Student: A tryptophan sits in a loop at the edge of this site, beside a set of strands and a helix. The target is mesenchymal stem cell protein DSCD75, from Moraxellaceae, possibly just one domain of it.

Target sequence: MVVAGSTIQYRKRIRAFEKVTLKTKIVGIDARWMYIEQSMWVKGKPCSSALLRTGVTEGGRVIDTSRVLTALGQSEWELPPTGYVAEWIVSDADRPWPPVA

Starting minibinder: SLKEFLERLFSSKEFKEVGDTRYEVREDGDTATVDFFDKNGNEYMRVIVEVKGSDGREIIITMEPSNPKYARKIAILLTIAVLSVQ

Co-folded model of the target and the binder:
């Protein structure tokens, strides 16, 4: 499994030694990527939220999500990205590679 | 069952990295809780698996780890793996 991209919102500093709760959920699936929202919480209050573009790998290569869902017995399930996830996908697709200096 | 799946999953070599330690799985309805204990018997991590939605596909993984950095990838892999029992 690889993380191919991310965007992170930081709203509240986490102090040293604070107990951190990590919440993770799938928020979108397209042909290649599973999009994961992963947030950090302290005492029931959100401190950060990350959106992760993740890929399942086989032999070092990212495999299509249709193959992943079929292997999981979920081939009929659809969770197309919407809202802020869809908007980020569109905007991130225009980022140059290699990066512009 | 979710409990039986989680017991099989955390016994696998891919997930034994969360510890050479004892764990206990408890299931209550659509929620399962896995508690991990260190060698002294102290709980060092709790994982809560919630299965929601009309089709049982809204999976939320909550982790209360002693090391959040280590838990990040485990949480992602677990979230994907739980789909296999839905």
């Amino acid at each position: 499994m690889v993380v191919a991209g991310s965007t992170i919102q930081y709203r509240k500093r986490i102090r040293a030694f604070e107990k951190v709760t990590l919440k993770t959920k799938i928020v979108g699936i397209d042909a290649r990527w599973m999009y994961i929202e992963q947030s950090m919480w302290v005492k029931g209050k959100p401190c950060s939220s990350a959106l992760l573009r993740t890929g399942v790998t086989e032999g070092g290569r990212v495999i299509d999500t249709s193959r992943v869902l079929t292997a999981l017995g979920q081939s009929e399930w659809e969770l197309p990205p919407t809202g802020y996830v869809a908007e980020w996908i569109v905007s991130d697709a225009d980022r140059p590679w290699p990066p512009v200096a | 069952s979710l409990k039986e799946f989680l017991e099989r999953l955390f016994s696998s070599k891919e997930f034994k990295e969360v510890g050479d330690t004892r764990y206990e799985v408890r299931e209550d309805g659509d929620t399962a809780t896995v508690d991990f204990f260190d060698k002294n018997g102290n709980e060092y991590m709790r994982v809560i698996v919630e299965v929601k939605g009309s089709d049982g596909r809204e999976i939320i993984i909550t982790m209360e780890p002693s090391n959040p950095k280590y838990a990040r990838k485990i949480a992602i892999l677990l979230t994907i793996a739980v789909l296999s029992v839905q």

How do they meet?

Tutor: Every structure and outcome here is computed, and none rests on a binding measurement. The binder's fourth strand pairs with the target strand carrying L22 and T24. Its third helix lies across target M1, I26, M34 and I36, reaching that tryptophan, W77. Each new design is compared with the best so far, the working design.

Student: What do S to E at position 11 and I to R at position 80 do to the strength of the complex?

Tutor: They are predicted to weaken it greatly. Binder position 11 has no steady contact either way. I80 rests on target M34, whereas arginine lies against target M1, and hydrogen bonds to target Q38 and Q74 disappear. A charge probably suits this greasy patch poorly. We keep the starting design.

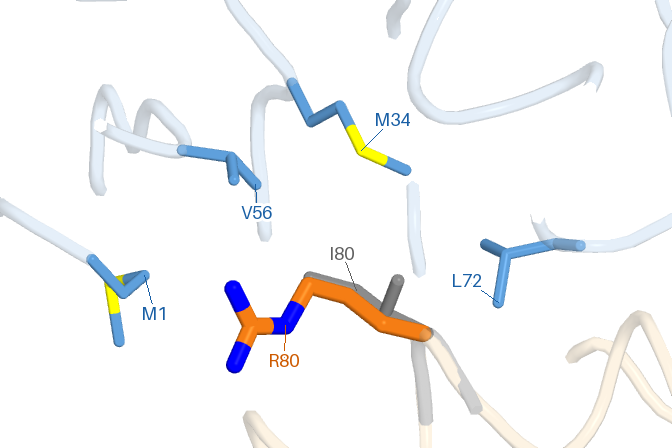
I to R at position 80 near target M1 and M34, with the old side chain gray, the new one orange and target residues blue. Throughout, dashed lines are the polar contacts of just the one model drawn; some don't hold up in repeat predictions, and the text doesn't count them.

Student: Tell me whether the design with S to K at position 66 and S to G at position 84 gains or loses affinity.

Tutor: It gains predicted affinity and becomes the working design. Binder loop position 66 makes no steady contact, and glycine only grazes target L72, which serine leaned on. Elsewhere, binder T62 gains a hydrogen bond to target K23, and T79 meets target T24. The substituted residues' own contacts don't explain the gain.

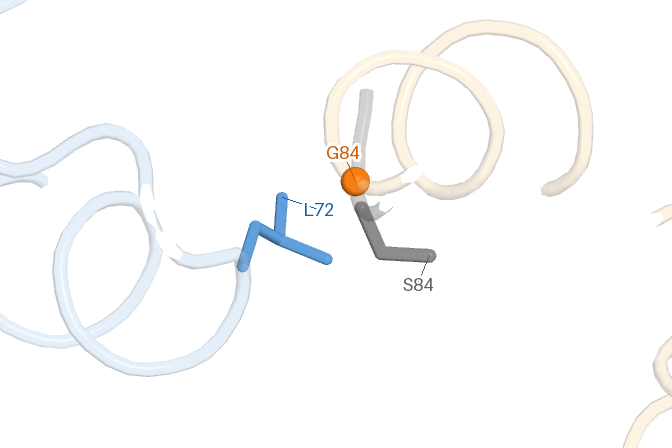
S to G at position 84, beside target L72.

Student: How do I to V at position 76 and L to V at position 83 affect recognition?

Tutor: Modelled recognition suffers badly, so neither is kept. Both shorten side chains on the binder helix. V76 trades target L52 for T54, while V83 keeps target W77 but loses I26 and L72. Valine may be too short to fill these spaces.

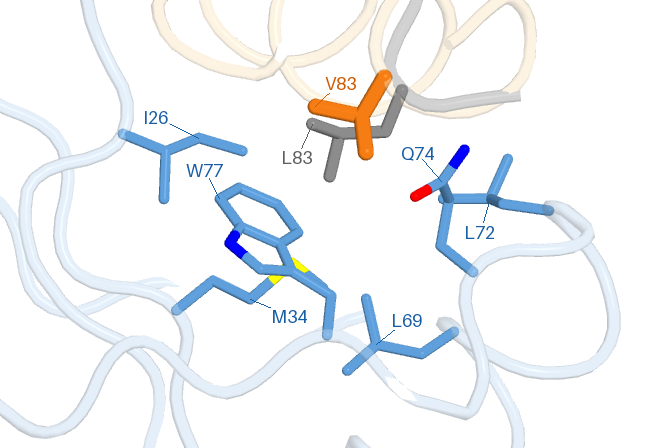
L to V at position 83, with target I26, L72 and W77.

Student: What happens to the complex with R to F at position 72, K to N at position 73 and A to F at position 75?

Tutor: It is predicted to be far weaker, with no reliable placement of the binder, and we drop all three. Binder R72 had lain along target L22 and M40 and hydrogen-bonded to Q38, while K73 touched target M1. A ring replacing little A75 might crowd target T24, but the effects can't be separated.

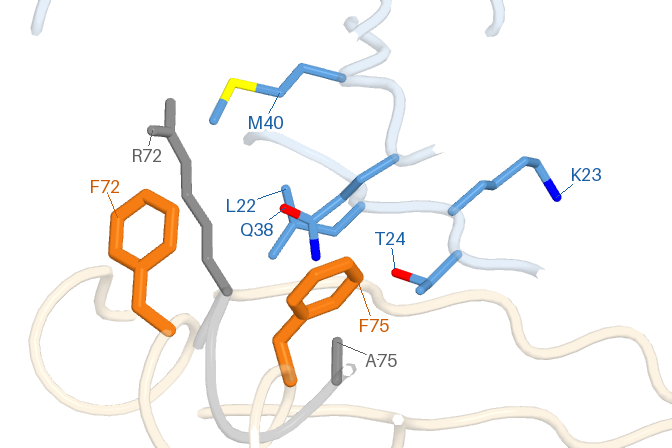
R to F at position 72 and A to F at position 75, laid onto the earlier pose near target L22, T24, Q38 and M40.

Student: Is affinity gained or lost with E to I at position 64 and P to F at position 68?

Tutor: Neither; predicted affinity is about level, and the working design stays. Binder I64 gives up a salt bridge to target K19 but nestles against K19 and T21. F68 keeps proline's contact with target V20 and adds L22 and M40. Extra packing may offset the lost charge pair.

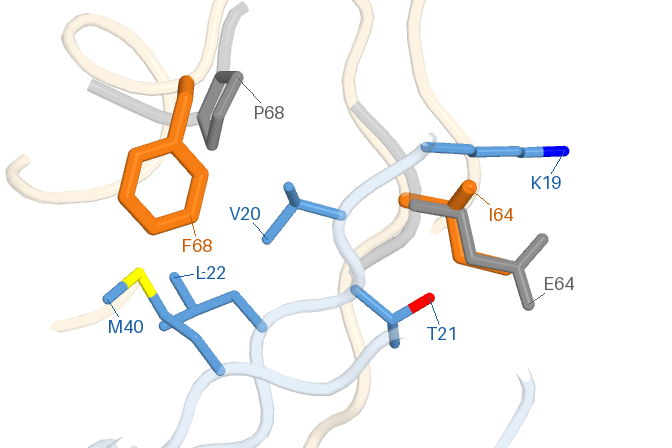
E to I at position 64 and P to F at position 68, with target K19, V20, T21, L22 and M40.

Student: Help me understand recognition with T to Q at position 62, E to K at position 64 and I to F at position 76.

Tutor: It is much poorer in the model, so we pass on these. Binder Q62 loses the bond to target K23, K64 puts a positive charge beside target K19, and F76 leaves target I36 for V3 and T54. The strand pairing also slips, so binder I61 bonds to target L22 instead of T24. Repulsion, extra bulk or both could drive the shift.

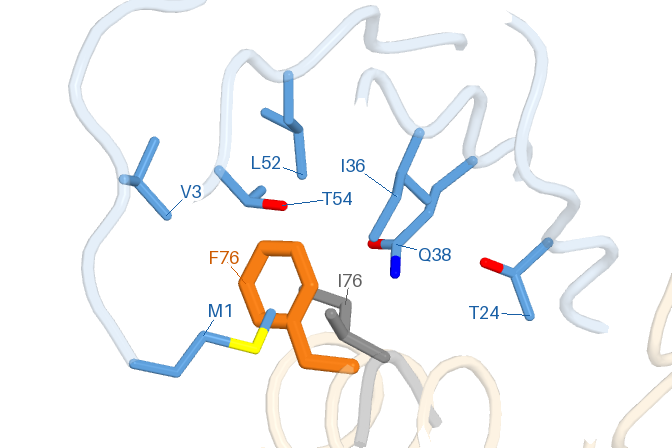
I to F at position 76, with target M1, V3, I36, L52 and T54.

Student: What do R to I at position 72, L to N at position 83 and G to S at position 84 do to binding strength?

Tutor: They sharply reduce predicted strength, leave no trustworthy pose and are discarded. Serine merely restores the binder's starting residue, so the others are likelier causes. Isoleucine lacks arginine's reach and polar tip, and asparagine is a polar substitute for a leucine lying among target I26, L72 and W77.

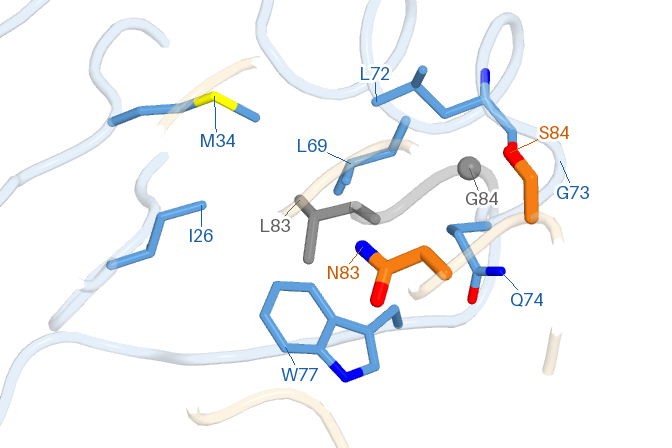
L to N at position 83 and G to S at position 84, laid onto the earlier pose by target I26, L72 and W77.

Student: Does affinity rise or fall with R to N at position 57, I to Y at position 60 and R to N at position 72?

Tutor: Predicted affinity falls steeply, and the working design stands. No dependable pose emerges. Binder R57 had rested on target W77, I60 on target K25, and R72 across target L22, Q38 and M40. Short asparagines probably can't span those distances, though tyrosine may contribute too.

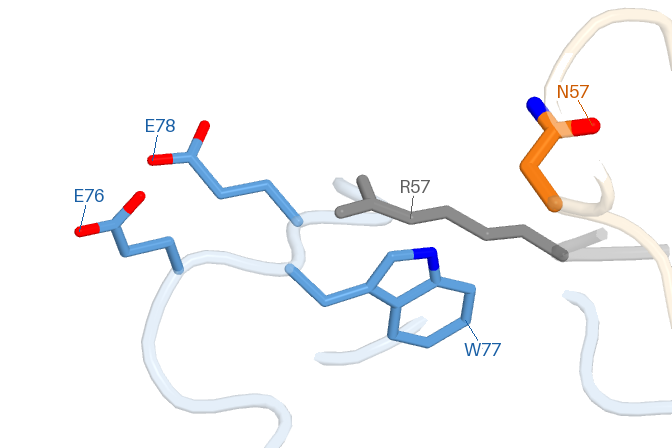
R to N at position 57, laid onto the earlier pose near target E76, W77 and E78.

Student: How is recognition affected by P to T at position 65, L to Y at position 77 and T to A at position 79?

Tutor: Predicted recognition improves, making this the working design. Binder T65 forms a backbone hydrogen bond with target V20, which proline hardly reached. Proline has no backbone NH, so replacing it plausibly extends the strand pairing. Binder Y77 keeps leucine's contact with target M1, while A79 only brushes target T24 and I26, where threonine sat snugly. No single substitution can take the credit.

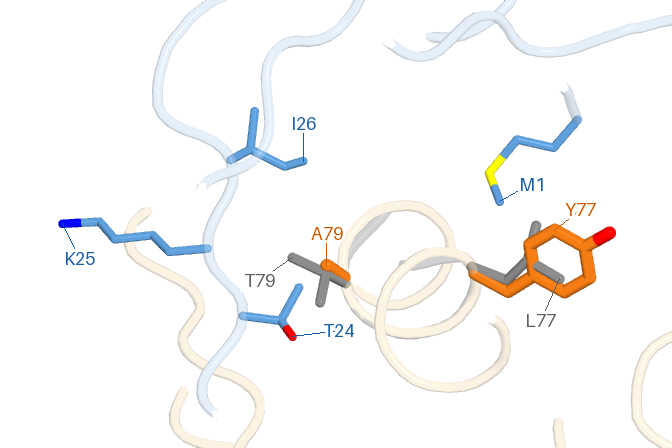
T to A at position 79 and L to Y at position 77, with target M1, T24, K25 and I26.

Student: What do E to K at position 58 and I to M at position 61 do to the complex?

Tutor: They weaken it greatly in the prediction and aren't adopted. Binder M61 preserves the backbone bond to target T24, but K58 forfeits glutamate's salt bridge to target K25. Facing lysine with lysine is a plausible cause, although methionine might also disturb the strand.

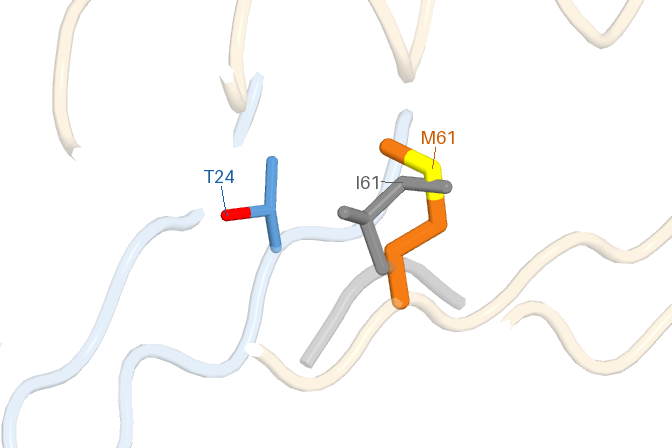
I to M at position 61, beside target T24.

Student: Tell me which way affinity goes with E to M at position 58, R to Y at position 72 and A to V at position 75.

Tutor: Far down, by prediction, with no convincing pose, so we keep the working design. Methionine can't form the salt bridge to target K25, tyrosine may not reproduce arginine's bonds to target Q38, and valine adds bulk against target T24. Any of these could matter.

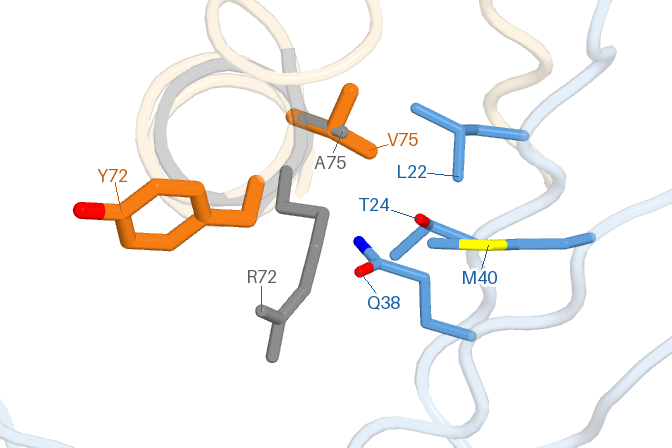
R to Y at position 72 and A to V at position 75, with target L22, T24, Q38 and M40.

Student: How well is the target recognised with S to E at position 11 and L to I at position 83?

Tutor: Essentially as well as before in the model, so neither is carried forward. Binder I83 retains target I26, L72 and W77 and adds L69, suggesting that a leucine-sized hydrophobe suffices. E11 again makes no steady contact, which points to arginine at 80 as the trouble in the first design.

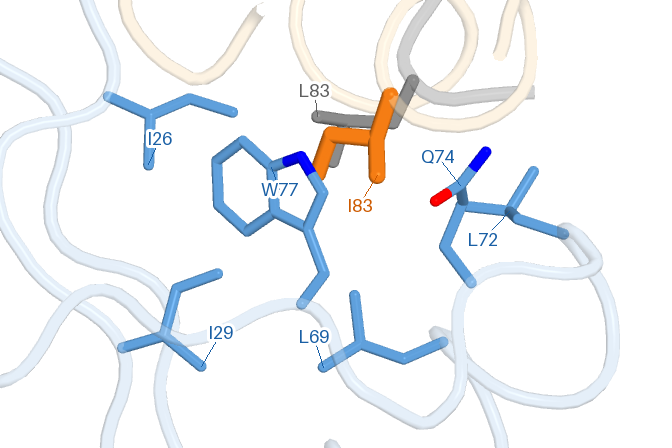
L to I at position 83, among target I26, L69, L72 and W77.

Student: What do T to V at position 65 and I to F at position 80 do to binding strength?

Tutor: Nothing notable is predicted, and the working design holds. Binder V65 keeps the backbone bond to target V20, so that bond needs no hydroxyl. F80 keeps target M34 and I36 and adds I26, which binder L83 loses. The patch seems to accept a larger nonpolar residue.

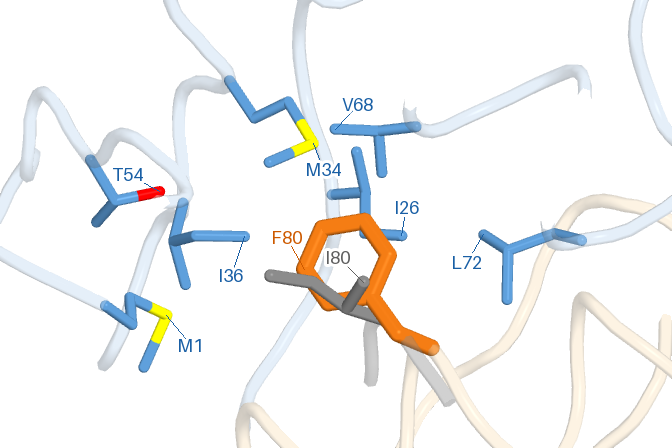
I to F at position 80, with target I26, M34 and I36.

Student: Do R to T at position 57, I to R at position 61 and A to L at position 81 raise or lower affinity?

Tutor: They lower predicted affinity drastically, the pose becomes uncertain, and none is kept. Binder R57 had bonded to target Q74 and lain on W77, probably beyond threonine's reach. R61 puts a charge in the strand pairing with target T24, and L81 enlarges a residue that scarcely met target L72.

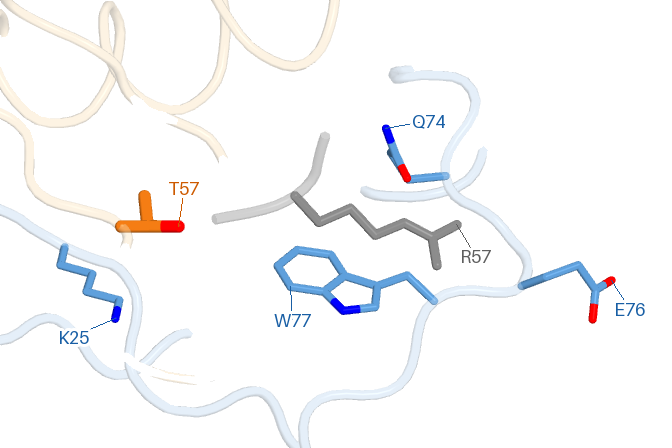
R to T at position 57, laid onto the earlier pose near target Q74 and W77.

Student: Help me understand recognition with R to F at position 57 and I to E at position 61.

Tutor: Modelled recognition suffers severely, again without a credible pose, so we move on without them. Phenylalanine can't supply arginine's side-chain hydrogen bond to target Q74. Binder I61 bonds to target T24 through its backbone, but a charged replacement might unsettle the strand itself.

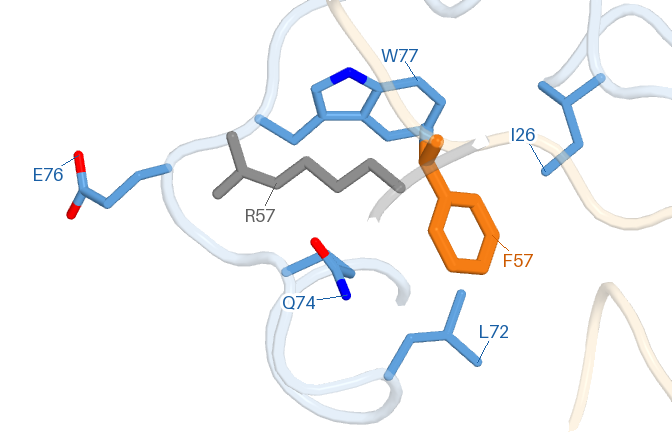
R to F at position 57, near target Q74 and W77.

Student: What do Y to F at position 77, A to Q at position 79 and I to R at position 80 do to the complex?

Tutor: They are expected to weaken it greatly and are set aside. Binder F77 loses steady contact with target M1. Q79 gains target I36 and a hydrogen bond to Q38, but R80 abandons target M34 and I36 for M1. That echoes the first design, again suggesting a misplaced charge.

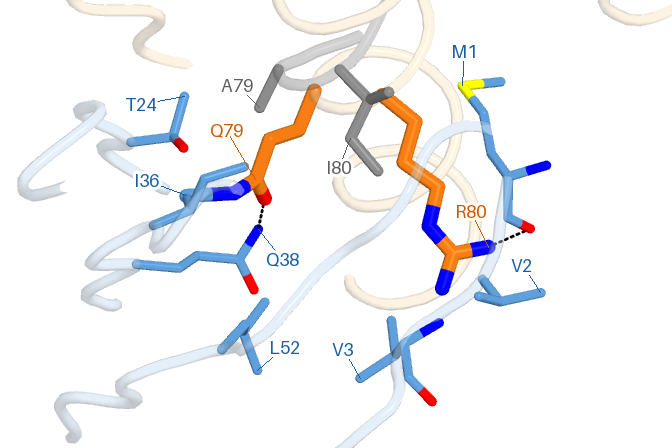
I to R at position 80 and A to Q at position 79, with the old binder laid onto the new pose near target M1, I36 and Q38.

Student: Is affinity gained or lost with I to A at position 76 and A to Y at position 79?

Tutor: A great deal of predicted affinity is lost, and the working design stays. Binder I76 had fitted among target M1, I36, Q38 and L52, a space alanine hardly fills. Y79 covers target T24, K25 and I26 and bonds to the I26 backbone. Those contacts apparently can't compensate, or its bulk itself displaces the helix.

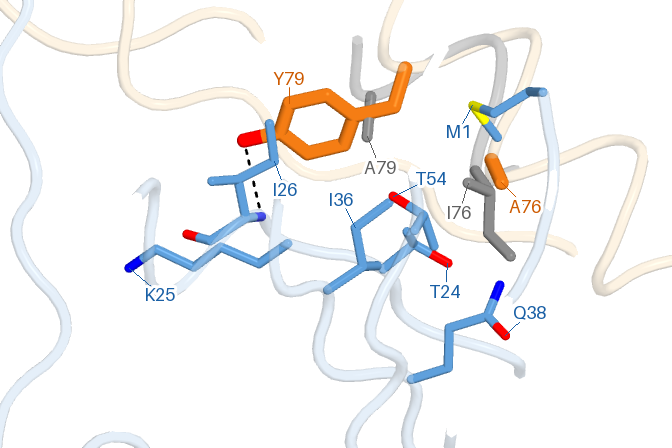
I to A at position 76 and A to Y at position 79, with target M1, T24, I26, I36 and Q38.

Student: How does recognition fare with P to S at position 68, Y to I at position 77 and I to D at position 80?

Tutor: Far worse in the prediction, with no settled pose, so these are dropped. Binder P68 had touched target V20 and M40, and Y77 target M1. Aspartate against nonpolar target M34 and I36 is a likely liability, though it isn't tested alone.

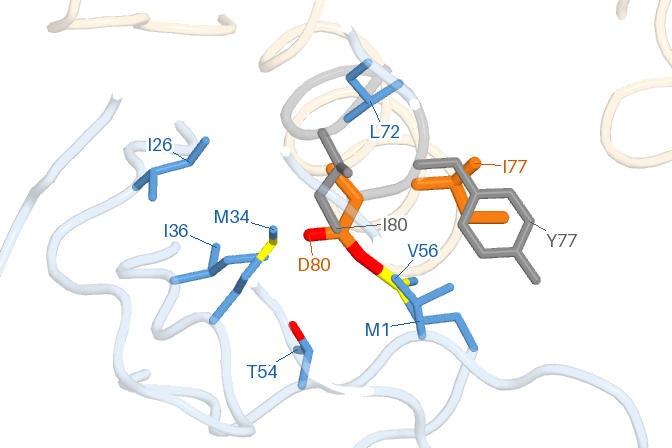
I to D at position 80 and Y to I at position 77, near target M1, M34 and I36.

Student: Which design is best overall?

Tutor: The one carrying T65, K66, Y77, A79 and G84. It is predicted to bind far better than the start, with a confidently modelled interface.

Final sequence: SLKEFLERLFSSKEFKEVGDTRYEVREDGDTATVDFFDKNGNEYMRVIVEVKGSDGREIIITMETKNPKYARKIAIYLAIAVLGVQ

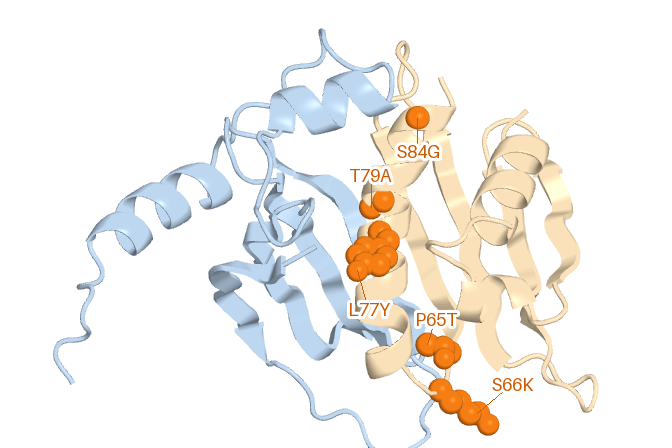
The final complex, target pale blue and binder pale orange, with side chains that differ from the start as orange spheres.

Student: What does this target want from a binder?

Tutor: The predictions favor a strand whose positions 61, 63 and 65 pair with the backbone of target T24, L22 and V20, with threonine or valine at 65. Glutamates at 58 and 64 complement target K25 and K19, though 64 seems replaceable by isoleucine.

On the helix, they favor isoleucine at 76, isoleucine or phenylalanine at 80, and leucine or isoleucine at 83, covering the target's nonpolar surface from M1 to W77. The best design has small residues at 75, 79 and 84, and arginines at 57 and 72 reaching target Q74 and Q38.

Because substitutions came in groups, the cautions are inferences: avoid charges at 61 and 80, lysines facing the target's lysines, shrinking 76 or 83, bulk at 75, and replacing either arginine.